How does a small protein grip a surface that mixes acids, bases and exposed aromatic rings? Charged groups must find partners worth giving up water for, and greasy ones must be covered without crowding their neighbors. Here that surface belongs to a pentatricopeptide repeat-containing protein from flowering plants (Mesangiospermae), and the binder is an 89-residue minibinder.

The target: MRRTLIVMRDRGKNRKPLQRGRVSIEAIQTIQALKRAKKDDNSLKQVFETVFPRLVKLDMIAVLRDLQRQNETHLALQVFDEMRKEYWYKPQVMVYAELITFLADNECFDKAELVFMYMKMENGLEGGVQGFNALLTTFMDFGNVALCMECYELMRKVGCEPDRLTFKILINGLESKGEYGLSVILRQEAEGYFGEDLEFLEEPEEKQSNNWPCWWTRT

The starting binder: MSERERRNEKAGKLRRLLRRLARQGILPENGEGAEEYAEAFRRAQARGSVEEQAETFLESVEELRRRGIDVSPFSEEDLEELKRVLRSR

Every structure and binding effect below is computed, and none is measured. Each mutant is made from the best design so far, the incumbent, and compared with it.

In the binder's first helix, N8 hydrogen-bonds to target S176. After N8→D, is binding predicted to be more or less avid? Less avid, it seems. The aspartate only grazes S176. Losing the hydrogen bond with nothing in return probably hurts, as may adding an acid near target E175.

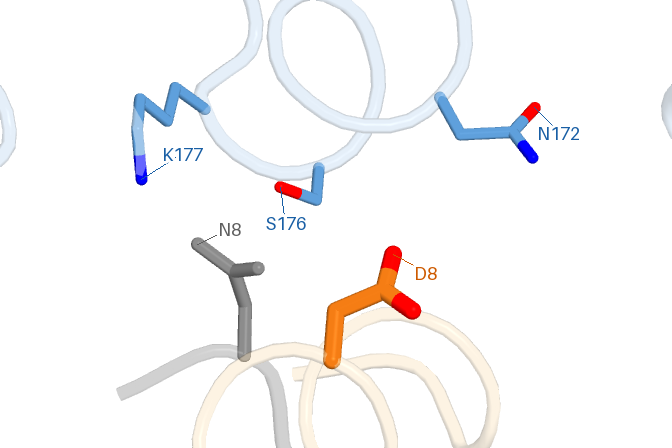
N8→D by target N172, S176 and K177, with the old side chain gray, the new one orange and target residues blue. In every panel, a dashed line is a polar contact in that particular model; a bond that most other predictions lack is treated as absent in the text.

Next is E5→L/N8→R in the same helix, where E5 brushes target S176 and N8 still bonds to it. What does the pair do to predicted binding? Improves it. L5 rests against S176, while R8 reaches target N172 and G173 and hydrogen-bonds to the N172 backbone. Greasy contact and longer reach could both help, and neither is tested alone. This mutant becomes the incumbent.

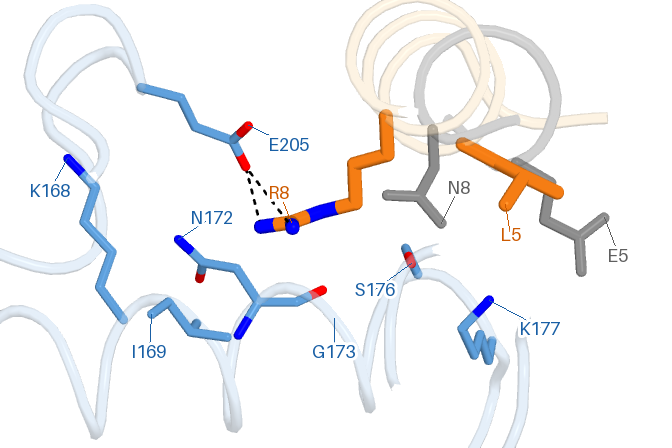
E5→L/N8→R near target N172, G173, S176 and K177.

R15, also in the first helix, lies against target T137 and forms a salt bridge with D141, while the binder's loop residue E32 has no lasting contact. Is R15→A/E32→D positive, negative or null for predicted affinity? Strongly negative, most likely. A15 touches target N210 instead, D32 stays unengaged, and the binder shifts. The lost salt bridge is the natural suspect, though the substitutions come together.

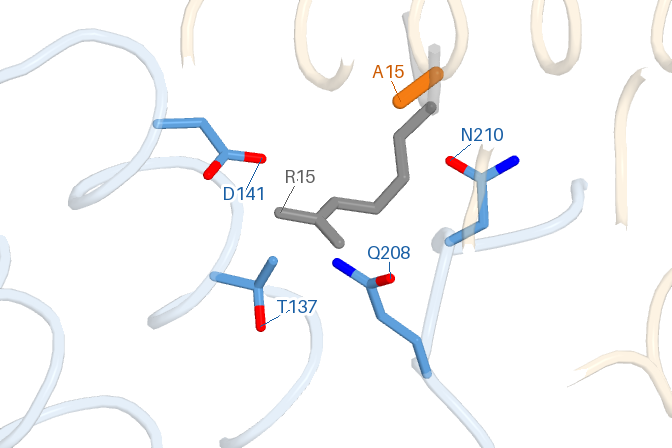
R15→A with target T137, D141, Q208 and N210.

R4, early in the first helix, pairs with target E202, and Q53 in the third helix skims target N210 and W212. After R4→H/Q53→L, does the modelled binder hold on more or less avidly? Far less, it seems. H4 makes no salt bridge. L53 settles against W212, but the pose moves and binder F41 and A44 lose that ring. Either substitution could be responsible.

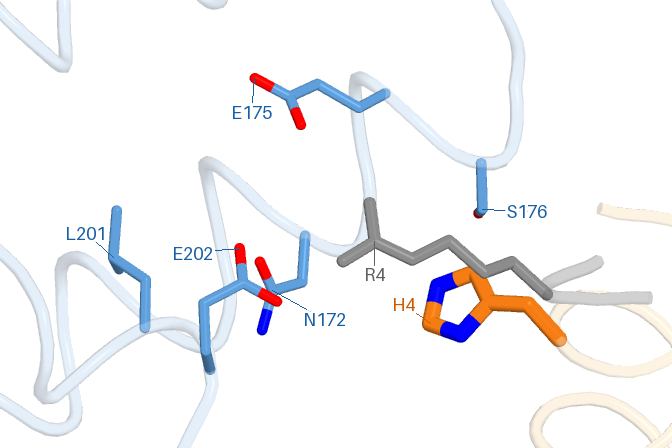
R4→H with target N172, E175, S176 and E202.

G33 sits in the loop after the first helix, with no steady hold on the target. What is G33→P expected to do for binding? Improve it. The proline lies against target W216, and in a shifted pose binder L27 and E29 engage target R20, the latter through a salt bridge. Proline suits an aromatic face, and it may also stiffen the loop into a useful shape. The incumbent now carries this substitution too.

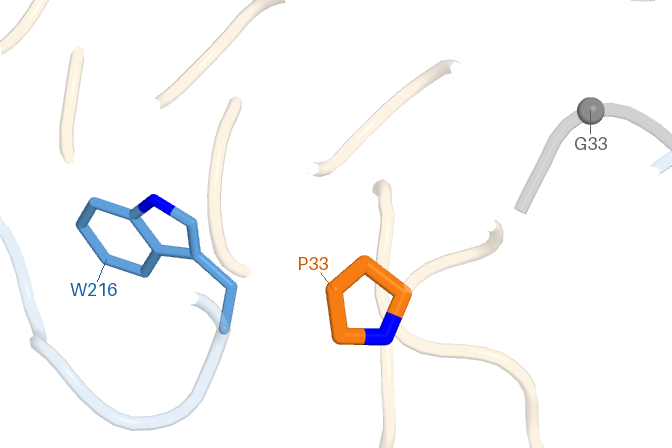
G33→P beside target W216, with the two binders superposed.

G48, in the loop between the second and third helices, lightly touches target E206, K207 and Q208. How does G48→A rate for predicted affinity? Negative, most likely. Alanine makes the same faint contacts, yet binder L27 and E29 let go of target R20. The turn may need glycine's backbone freedom, though the local contacts do not explain the loss.

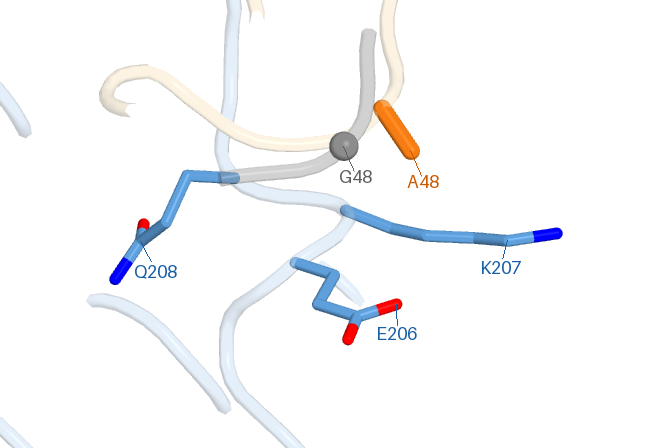
G48→A alongside target E206, K207 and Q208.

In a later binder loop, D70 grazes target R15 and L18. Does D70→E make predicted binding more or less avid? Less, it seems. Glutamate finds no steady partner, the pose shifts, and binder E29 loses its bridge to target R20. The shorter acid may fit its own loop better, but such slender contacts offer little explanation.

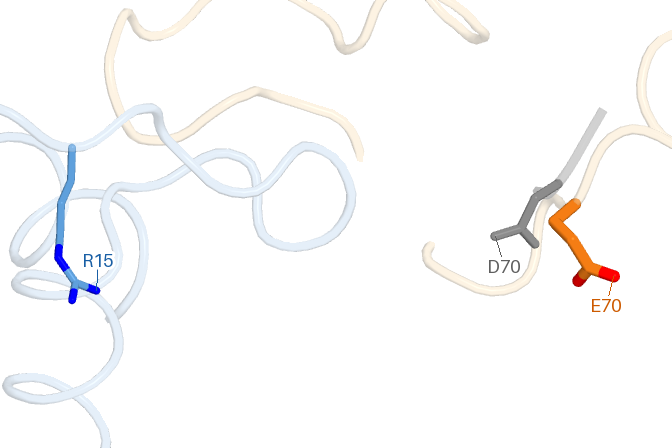
D70→E near target R15.

The binder's loop residue S49 sits against target E206, and their backbones share a hydrogen bond. What does S49→R do to modelled binding? Impairs it badly. Both contacts survive, but arginine makes no salt bridge with E206. The binder moves, parting its R19 from target P213 and its E29 from target R20. Perhaps the bulk cannot be housed without disturbing the wider fit.

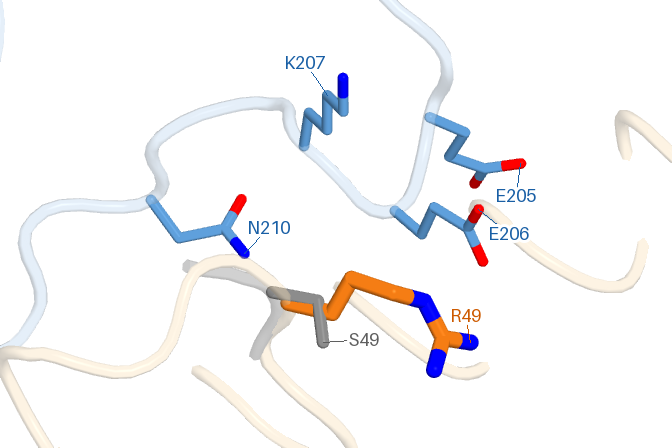
S49→R with target E205, E206, K207 and N210.

Back in the first helix, R19 lies against target T101 and P213 and forms a salt bridge with D105. Is R19→K positive, negative or null for computed affinity? Strongly negative, most likely. The mutant has no reliable predicted placement on the target. Lysine keeps the charge, which suggests that arginine's reach and flat, hydrogen-bonding tip are what matter.

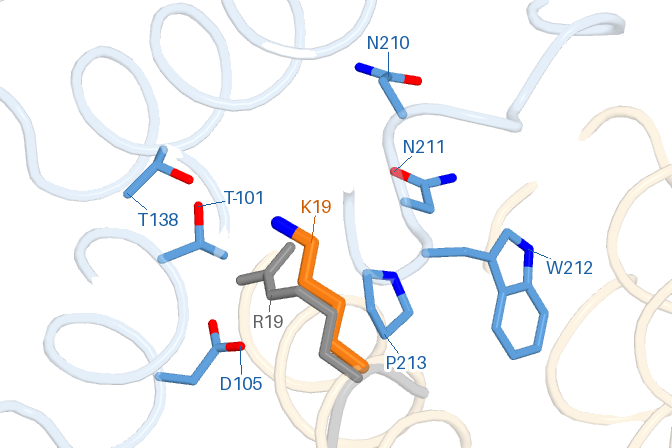
R19→K with target T101, D105, W212 and P213.

Two binder loops change in G31→E/D70→W. G31 hydrogen-bonds through its backbone to target R65, and D70 brushes target R15 and L18. Is predicted binding more or less avid? Much less, it seems. Neither new residue keeps a steady contact, and as the pose shifts, binder L27 and E29 lose contacts with the target. Glutamate may distort the glycine's loop, but the tryptophan could equally be to blame.

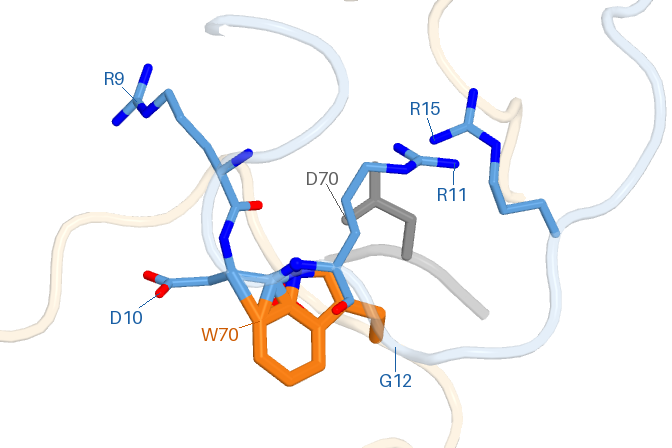
D70→W near target R9, D10, R11 and R15.

E36, in the second helix, nestles against target L18 and Q19 and hydrogen-bonds to the Q19 backbone. What is the predicted effect of E36→F on binding? It impairs it. The ring finds no lasting contact, and the binder shifts, loosening its hold on target R20. Despite the nearby leucine, this spot appears to favor a polar side chain that can bond to backbone.

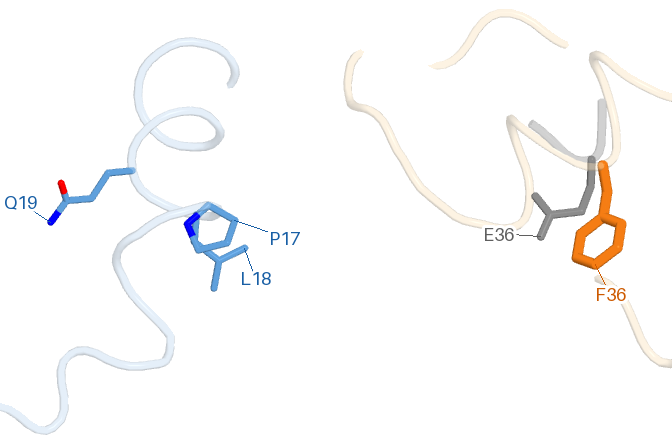
E36→F with target P17, L18 and Q19.

In the loop after the first helix, N30 hydrogen-bonds to the backbone of target R22. How does N30→K rate for expected affinity? Negative, most likely. Lysine only skims target G21 and V23, the pose moves, and neighboring binder E29 loses its salt bridge. A short, neutral amide probably suits this arginine-rich stretch better than a long cation.

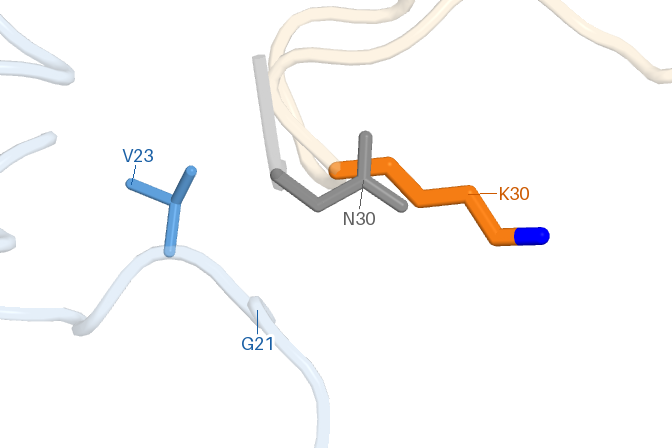
N30→K by target G21 and V23, with the two binders superposed.

E77, in the fourth helix, has no regular partner on the target. After E77→D, does the binder bind more or less avidly? Apparently neither; predicted binding looks about the same. Aspartate is just as unengaged, which probably explains the tolerance, although the backbone bond from binder S49 to target E206 drops out. The incumbent stays.

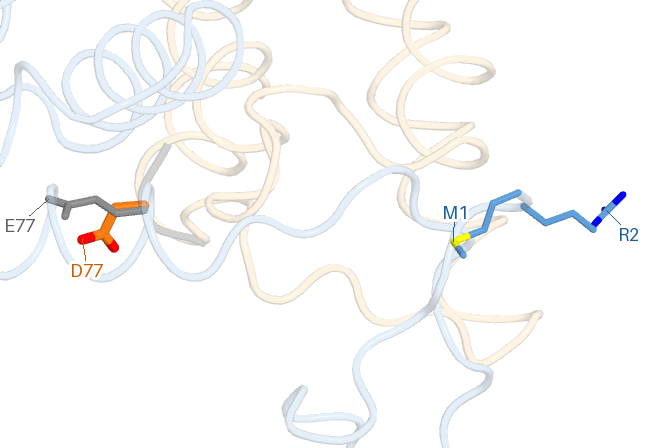
E77→D with target M1 and R2.

G48 still lies in light contact with target E206, K207 and Q208. What does G48→R do to predicted binding? Impairs it severely. No dependable pose emerges, despite the acids nearby. Alanine costs something here and arginine much more, consistent with a turn that needs glycine's flexibility or small size.

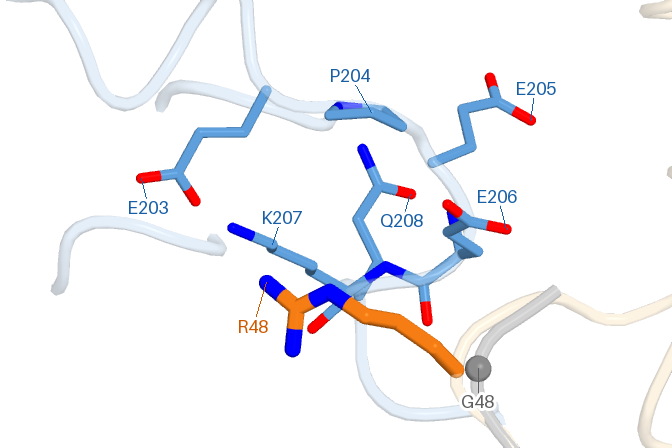
G48→R overlaid on the incumbent's pose, by target E205, E206, K207 and Q208.

G12, in the first helix, just reaches target D141. Is G12→R positive, negative or null for predicted affinity? Null, most likely. R12 lies against D141 without forming a salt bridge, and binder R8 gains a hydrogen bond to target S176. Binder R15 already pairs with D141, so another cation may have little to add. The substitution is not kept.

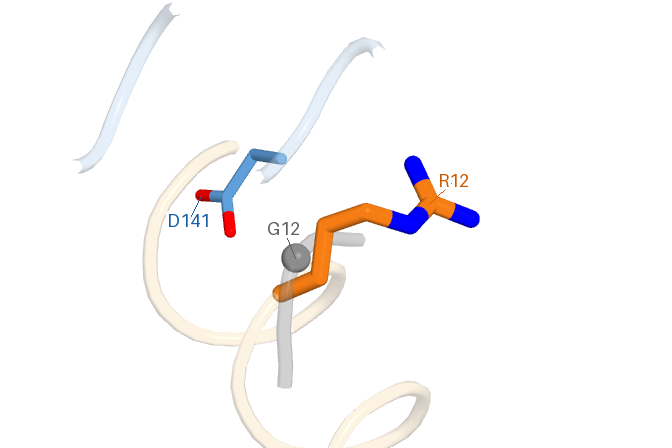
G12→R beside target D141.

The best design overall carries E5→L/N8→R/G33→P. It is predicted to bind far better than the starting binder, with a confidently modelled interface.

Its sequence: MSERLRRREKAGKLRRLLRRLARQGILPENGEPAEEYAEAFRRAQARGSVEEQAETFLESVEELRRRGIDVSPFSEEDLEELKRVLRSR

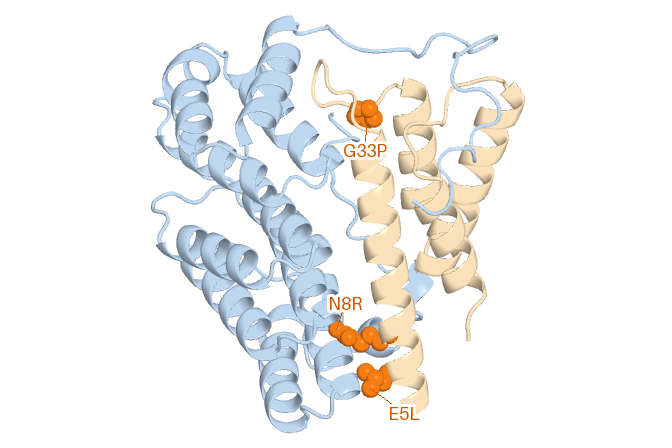
The final complex, with the target pale blue, the binder pale orange and side chains that differ from the start as orange spheres.

So what does this target want? The predictions favor a first helix that offers arginines to its acids: binder R15 to target D141, and binder R19 and R23 to D105. At position 19, even lysine falls well short. L5 and R8 are favored as a pair, though in the final model L5 has no steady contact and R8 lies on target M140, close to the like charge of K177.

The target's tryptophans take nonpolar cover, W212 from binder L18, F41, A44 and F57, and W216 from P33. Its stretch from L18 to S24 takes polar partners: binder E29 for the charge of target R20, and N30 and E36 for the backbone.

The predictions favor keeping binder G48, S49 and D70, and probably G31, since larger replacements fare worse. They give no reason to add arginine merely because an acid is near, or to trade a backbone hydrogen bond for a greasy ring.